# A minibinder against a Halococcus halobacterial output domain

The surface that the binder covered on this halobacterial output domain-containing protein from Halococcus was largely helical and hydrophobic, with acidic loops along its edge. The binder was a helical miniprotein of 86 residues. All structures and binding outcomes here are computed predictions, with no experimental affinity data behind them.

Target sequence: MTEPRGETITFDIAAGDEHAELELPRALVAALADETDSAPDVVADIAQFDCTRRAYEMDADETAATESIEHDALVLFEDHFGVAFESLIDAEE

Starting binder sequence: SEKEAVEKLVEEAVKELREVLKKYAGESNAVTAKQTAKVLIKYFKKAKNKKLKTIFKPLAIFFIFADPDKEDVRKAINVLKNFARN

In silico complex, binder last:
């Protein structure tokens, strides 16, 4: 079994004039999009979340460089989602 | 009012999340996370308040991708309750 069972959508991800392709299941994109989201908005949401989670799980207390990566990821996460990443994982009642 | 509508929807979502924890208490974290994500996606689509949508969306992504445990469901409940109080 070497192909997807459902329909897919292909994205062109660019940084300046450099490009890569990303193919995702349409059903996943649809599940995470509201009426105002484009399909690329969903990719941005997923990438922002996963990059921030991974940066947060780095052992940032070990060096100033890894602490800077975590700090920047947390700032960018909050700018993107409007909520702090830490409020999603450390909420207390 | 809009605040009352937000509070009511959050109460509904919290109730369903608590029911997921109760119903799937004997199941794996993966099964619980899948059911939690379904509830969060449902309320993401149902919510009309934009700030509330910005809470449901990252929580749904978390439960799809981050291999959460049952305590993470309880934390998600607290996130929603805290939002409704502000």
């Amino acid at each position: 079994m070497t192909e997807p069972r459902g329909e897919t959508i292909t994205f062109d991800i660019a940084a300046g004039d450099e490009h890569a392709e990303l193919e995702l299941p349409r059903a996943l994109v649809a599940a995470l999009a509201d009426e105002t989201d484009s399909a690329p908005d969903v990719v941005a949401d997923i990438a922002q979340f996963d990059c921030t989670r991974r940066a947060y799980e780095m052992d940032a207390d070990e060096t100033a460089a890894t602490e800077s990566i975590e700090h920047d990821a947390l700032v960018l996460f909050e700018d993107h989602f409007g909520v702090a990443f830490e409020s999603l994982i450390d909420a207390e009642e | 009012s809009e605040k009352e509508a937000v509070e009511k929807l959050v109460e509904e979502a919290v109730k369903e999340l608590r029911e997921v924890l109760k119903k799937y208490a004997g199941e794996s974290n993966a099964v619980t996370a899948k059911q939690t994500a379904k509830v969060l996606i449902k309320y993401f689509k149902k919510a009309k308040n934009k700030k509330l949508k910005t809470i449901f969306k990252p929580l749904a992504i978390f439960f799809i991708f981050a291999d959460p445990d049952k305590e993470d469901v309880r934390k998600a409940i607290n996130v929603l309750k805290n939002f409704a109080r502000n």

In the starting model, the binder's second helix lay against target residues Ala30 to Asp34. Its third helix crossed the target's Leu32, Ile46, Phe49, Phe81 and Leu88, and its fourth also reached Leu88. Every swap below was made in the binder, and each mutant was built on and compared with the incumbent, the best design up to that point.

## p.Phe44Leu

The prediction for p.Phe44Leu was reduced affinity. Phe44, in the binder's second helix, had rested on the target's Leu32, Ala33 and Asp34, where a helix gives way to a loop. The mutant could not be placed on the target with confidence. Leucine is hydrophobic too, but smaller and not flat, so it may have covered this stretch less well.

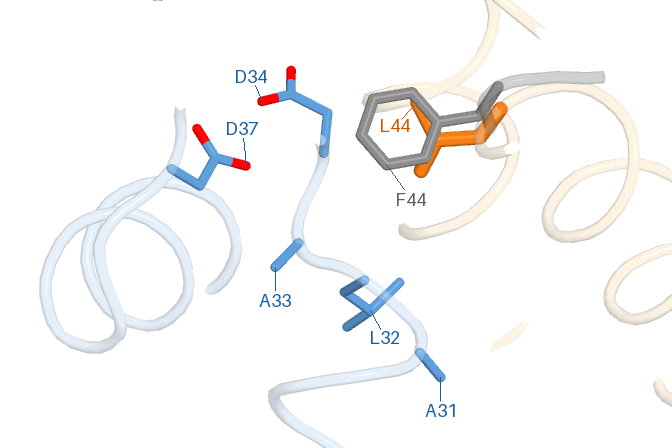
The p.Phe44Leu swap beside target Leu32, Ala33 and Asp34, with the old side chain in gray, the new one in orange and target residues in blue. Only one of the repeated predictions is pictured each time, with dashes for its possible hydrogen bonds; the discussion ignores those that don't recur across predictions.

## p.Lys53Glu

In the model, p.Lys53Glu greatly destabilized the complex. Lys53, in the binder's third helix, had lain against the target's Asp34, and the glutamate version had no reliable binding geometry. Reversing the charge next to target Asp34 and Glu35 probably turned attraction into repulsion.

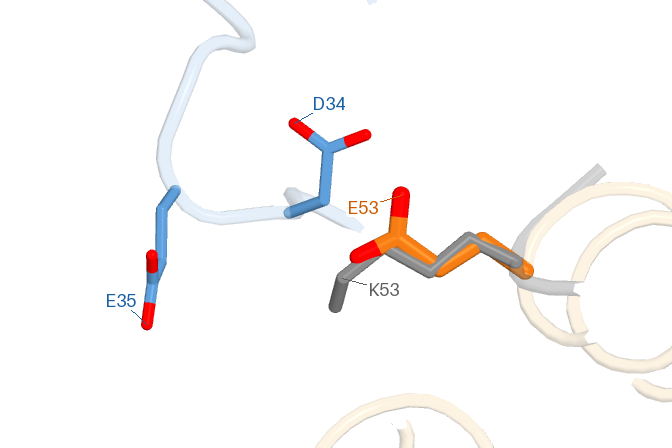
The p.Lys53Glu swap with target Asp34 and Glu35.

## p.Thr54Ser

With p.Thr54Ser, the binder was predicted to bind more tightly. Threonine and serine alike only grazed the target's Phe81 and Val83 from the third helix, and the binder's Ile55 lost its packing on Val83. These contacts did not explain the gain from removing a methyl group. This mutant became the incumbent, carrying Ser54 forward.

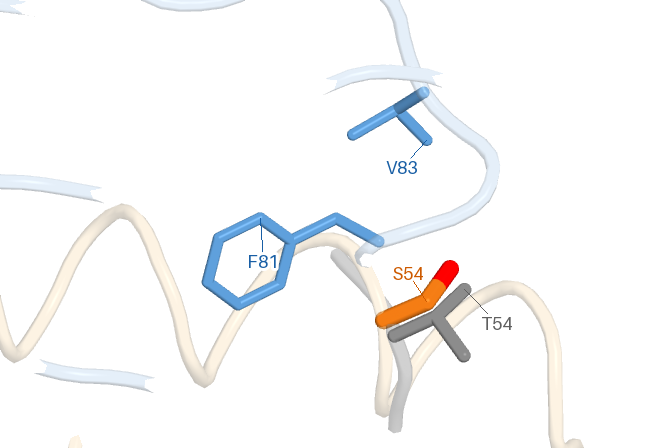
The p.Thr54Ser swap with target Phe81 and Val83.

## p.Phe44Arg

The model estimated that p.Phe44Arg diminished binding. Like phenylalanine, arginine packed on target Leu32, and it added a salt bridge to Asp34 and hydrogen bonds to the backbone of Ala31 and Leu32. However, packing on target Ala33 disappeared, the binder's Ile41 and Lys45 stopped packing on Ala31, and Lys45 lost its hydrogen bond to Ala30. New contacts elsewhere, including a salt bridge from binder Lys53 to target Glu35, evidently did not compensate. Together with the leucine result, this suggested that the aromatic ring seated the second helix best.

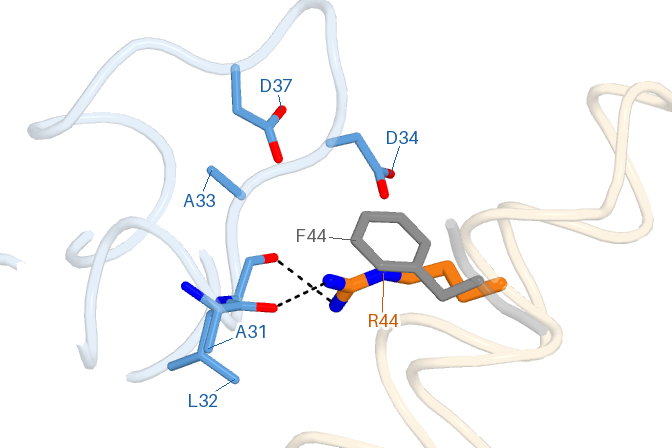
The p.Phe44Arg swap with target Ala31, Leu32, Ala33 and Asp34.

## p.Phe65Trp

In the p.Phe65Trp mutant, predicted recognition of the target was poorer than in the incumbent. Phe65, in the binder's third helix, had packed on the target's Leu28 and Ile46. With tryptophan, the model settled on no trustworthy arrangement. The larger, partly polar indole may have fitted badly against these aliphatic side chains.

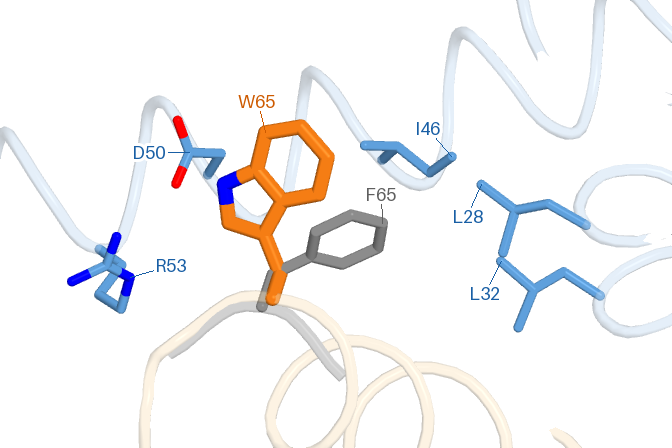
The p.Phe65Trp swap with target Leu28, Leu32 and Ile46.

## p.Phe62Ile

The p.Phe62Ile mutant underperformed the incumbent in the prediction. Both side chains packed on target Phe49 from the third helix. The binder's Ile55 even regained target Val83, and its Asn82 formed a hydrogen bond to the backbone of target Glu92. The contacts alone did not account for the decline, although an aromatic ring may meet Phe49 more favorably than a small branched side chain does.

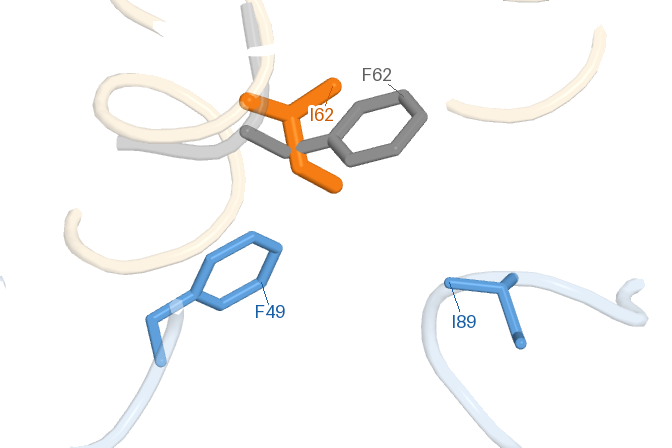
The p.Phe62Ile swap with target Phe49 and Ile89.

## p.Phe62Ile and p.Val79Trp

Together, p.Phe62Ile and p.Val79Trp were predicted to reduce affinity sharply. The binder's Phe62 had packed on target Phe49, and Val79, in its fourth helix, on target Leu88 and Ala91. The double mutant's placement was uncertain. Since Ile62 alone had cost less and still allowed a defined complex, tryptophan probably added to the damage, perhaps by crowding a site that had held a small side chain.

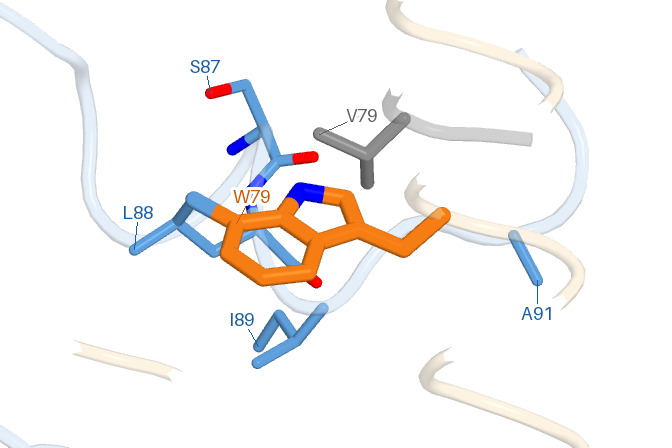
The p.Val79Trp swap with target Ser87, Leu88, Ile89 and Ala91.

## p.Phe65Tyr

The modelled effect of p.Phe65Tyr was to destabilize the complex. Phenylalanine had contacted target Leu28 and Ile46, whereas tyrosine left the binding mode unresolved. Its hydroxyl may have been hard to accommodate without a hydrogen-bonding partner. Both replacements at this position added bulk and polarity, and both fared worse than the plain phenyl ring.

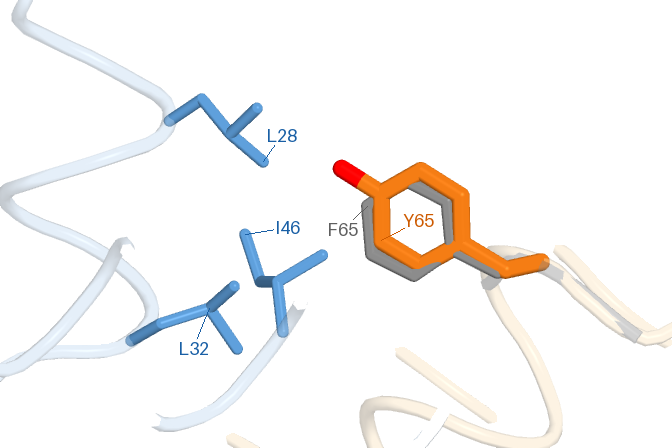
The p.Phe65Tyr swap with target Leu28, Leu32 and Ile46.

## p.Lys45Ile and p.Ile55Phe

With p.Lys45Ile and p.Ile55Phe, the binder was expected to bind far less tightly. Lys45, in the second helix, had packed on target Ala31 and hydrogen-bonded to the backbone of Ala30 and Ala33. Ile55, in the third, had only brushed target Val83 and Leu88. No dependable complex emerged for the mutant. Isoleucine lacks lysine's hydrogen-bonding amine, and phenylalanine adds bulk, but the loss could not be assigned to either swap.

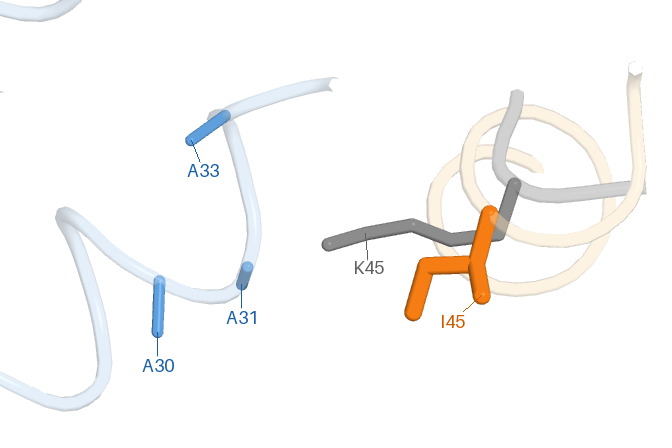
The p.Lys45Ile swap with target Ala30, Ala31 and Ala33.

## p.Ile41Tyr and p.Ile64Met

The model estimated that p.Ile41Tyr with p.Ile64Met greatly diminished binding. The binder's Ile41, in the second helix, had packed on target Ala31, and its Ile64, in the third, on the adjacent Leu32. The mutant could not be positioned reliably. A larger ring and a more flexible chain may have disturbed the fit around these two target residues, though neither swap was tried alone.

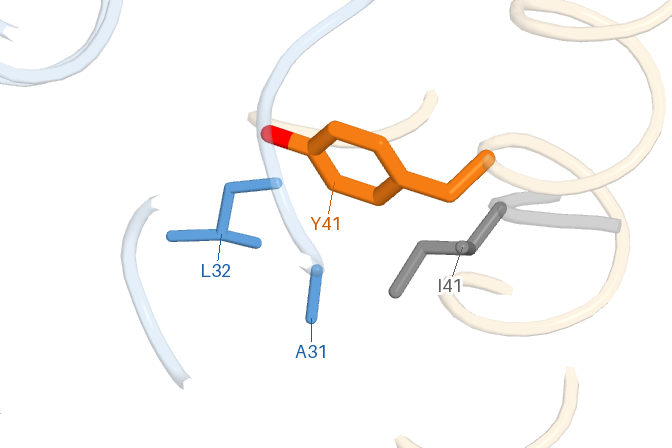
The p.Ile41Tyr swap with target Ala31 and Leu32.

## p.Leu59Ile

In the p.Leu59Ile mutant, computed recognition of the target fell below the incumbent's. Either side chain packed on target Leu88, and the binder's Ile55 recovered its contact with target Val83, so the contacts offered no clear cause. Isoleucine branches closer to the backbone and may have sat less comfortably in the third helix.

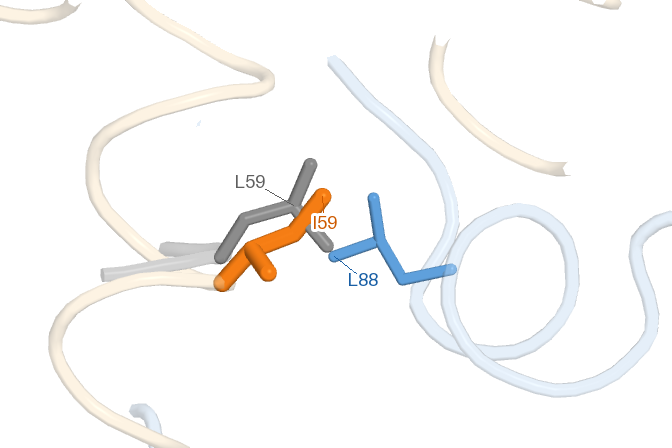
The p.Leu59Ile swap with target Leu88.

## p.Ala60Ser

The p.Ala60Ser mutant was predicted to underperform the incumbent. Alanine and serine both made only glancing contact with target Leu32. Elsewhere, the binder's Ile61 lost its packing on Leu32 and its Asn78 lost target Glu93, while its Lys45, Ile55 and Lys57 picked up contacts. Serine is more polar and favors helices less than alanine, which may have unsettled the third helix beside a hydrophobic target residue.

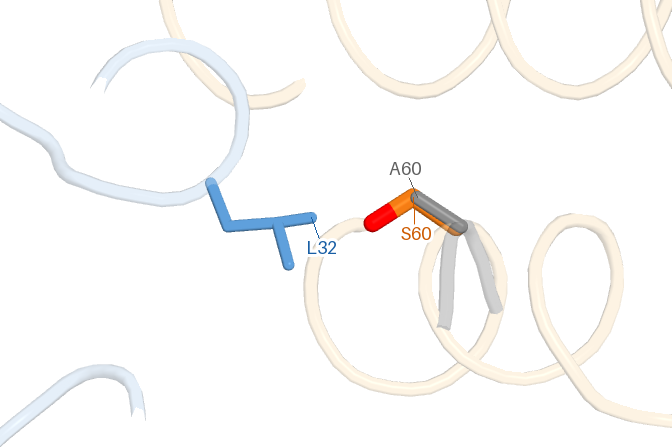
The p.Ala60Ser swap with target Leu32.

## p.Lys53His

The prediction for p.Lys53His was lower affinity. In the incumbent, Lys53 formed a salt bridge with target Asp34. Histidine packed on that aspartate and hydrogen-bonded to it, and the binder's Lys45 gained a hydrogen bond to the backbone of target Ala31. Histidine is mostly uncharged at neutral pH, so the series was consistent with a preference for positive charge: lysine did best, histidine worse and glutamate far worse.

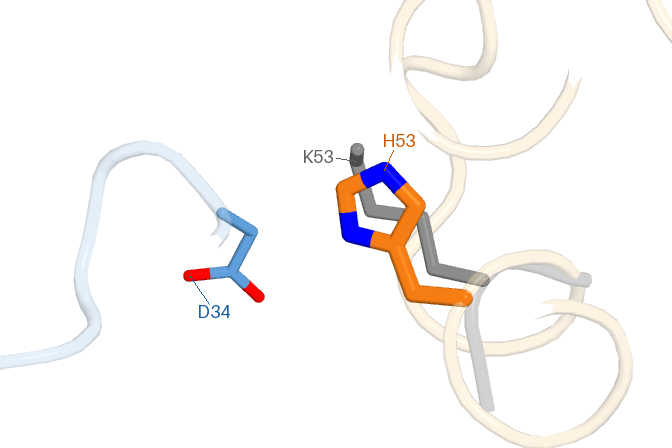
The p.Lys53His swap with target Asp34.

## p.Ser54Thr and p.Val79Thr

In the model, p.Ser54Thr with p.Val79Thr stabilized the complex. The restored Thr54, like serine, scarcely reached target Phe81 and Val83. Val79 had packed on target Leu88 and Ala91; Thr79 kept the Leu88 packing and formed hydrogen bonds to the backbone of Ser87 and Leu88. The binder's Ile55 also settled onto target Val83 and Leu88, and its Lys75 formed a salt bridge with target Asp90.

This mutant differed from the starting design only at position 79, yet surpassed a design that had already beaten the start, which pointed to Thr79 as the useful change. Threonine has roughly valine's shape, and its hydroxyl probably let it engage the target backbone without tryptophan's bulk. Both swaps were carried into the new incumbent.

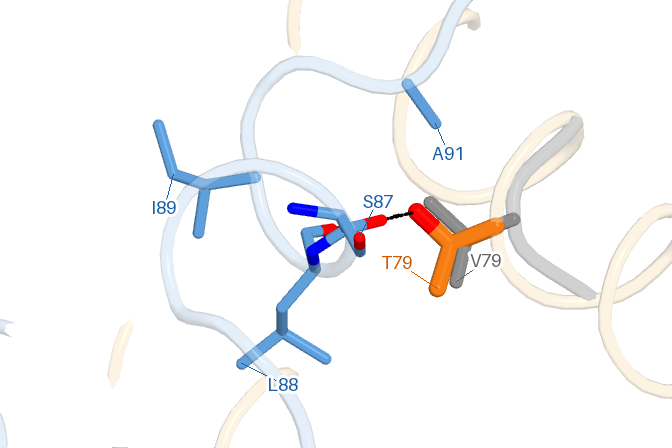
The p.Val79Thr swap with target Ser87, Leu88, Ile89 and Ala91.

## p.Pro58Leu

With p.Pro58Leu, the binder was predicted to hold the target more tightly. Pro58, in the third helix, had packed on target Phe49, Phe81 and Leu88. Leucine kept all three and also reached Phe77, while the binder's Thr54 came to pack on Phe81. The gain came despite three lost binder-to-target contacts: Ile55 to Val83, Leu59 to Leu88 and Lys75 to Asp90. Leucine probably filled the hydrophobic cluster more fully, and it restored a backbone amide hydrogen that proline cannot offer a helix. This mutant became the incumbent.

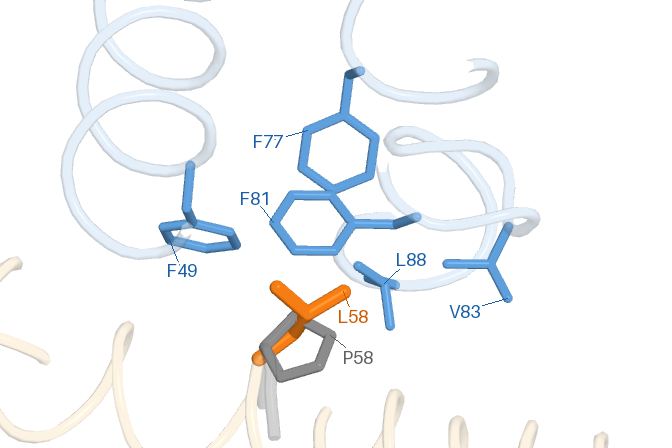
The p.Pro58Leu swap with target Phe49, Phe77, Phe81 and Leu88.

## p.Lys45Met

The model estimated that p.Lys45Met weakened binding. Lys45 had hydrogen-bonded to the backbone of target Ala30, Ala31 and Ala33. Methionine retained the packing on Ala31 but none of those bonds, although the binder's Leu59 regained target Leu88. Since the side chains are similar in length, the missing amine was the likely cause, in keeping with the earlier double mutant containing Ile45.

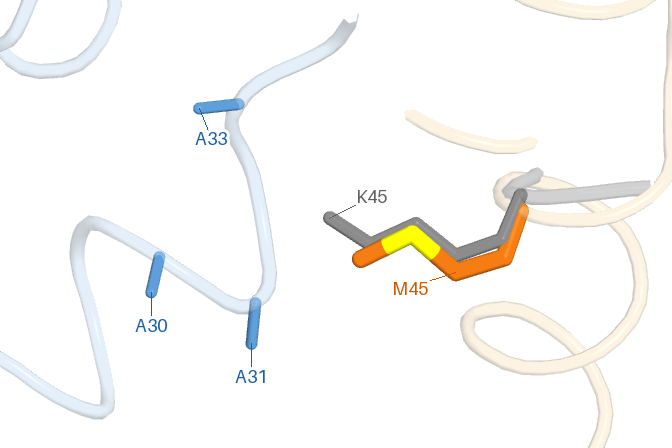
The p.Lys45Met swap with target Ala30, Ala31 and Ala33.

## The resulting design

The best design overall carried p.Pro58Leu and p.Val79Thr, with position 54 back at its original threonine. It was predicted to bind far better than the start, and its interface was modelled with confidence.

Final binder sequence: SEKEAVEKLVEEAVKELREVLKKYAGESNAVTAKQTAKVLIKYFKKAKNKKLKTIFKLLAIFFIFADPDKEDVRKAINTLKNFARN

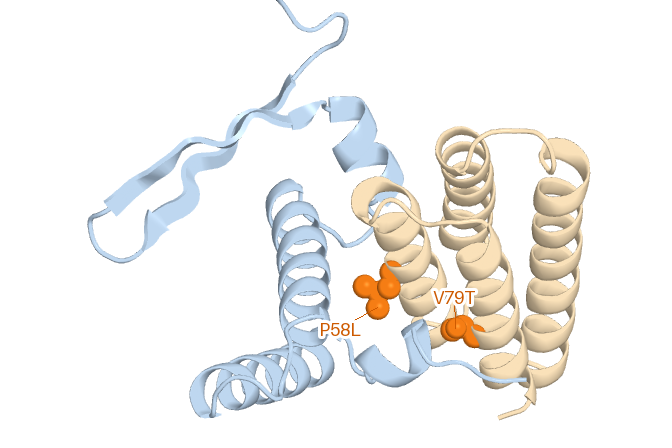
The whole final complex, with the target in pale blue, the binder in pale orange and the side chains that differ from the start as orange spheres.

## What the predictions favored on this target

The predictions favored a hydrophobic third helix at the center of the interface. Binder position 58 did better with leucine than proline against target Phe49, Phe77, Phe81 and Leu88. Phenylalanine was preferred at binder positions 62 and 65, facing target Phe49 and Ile46 respectively, and leucine and alanine at 59 and 60. The binder's Ile61 and Ile64 supplied packing on target Leu32, though neither was changed alone.

Around that center, the models favored the binder's Phe44 over target Leu32 to Asp34, Lys45 for hydrogen bonds to the neighboring backbone, and positively charged Lys53 beside target Asp34. The binder's Lys57, never varied, formed salt bridges with target Asp37 and Asp45. At binder position 79, small, hydroxyl-bearing threonine suited the backbone of target Leu88.

The predictions argued against negative charge at binder position 53, loss of the amine at 45, larger or more polar rings at 65, and probably bulk at 79. Added contacts alone were a poor guide, as several mutants gained them and still fell behind in predicted binding.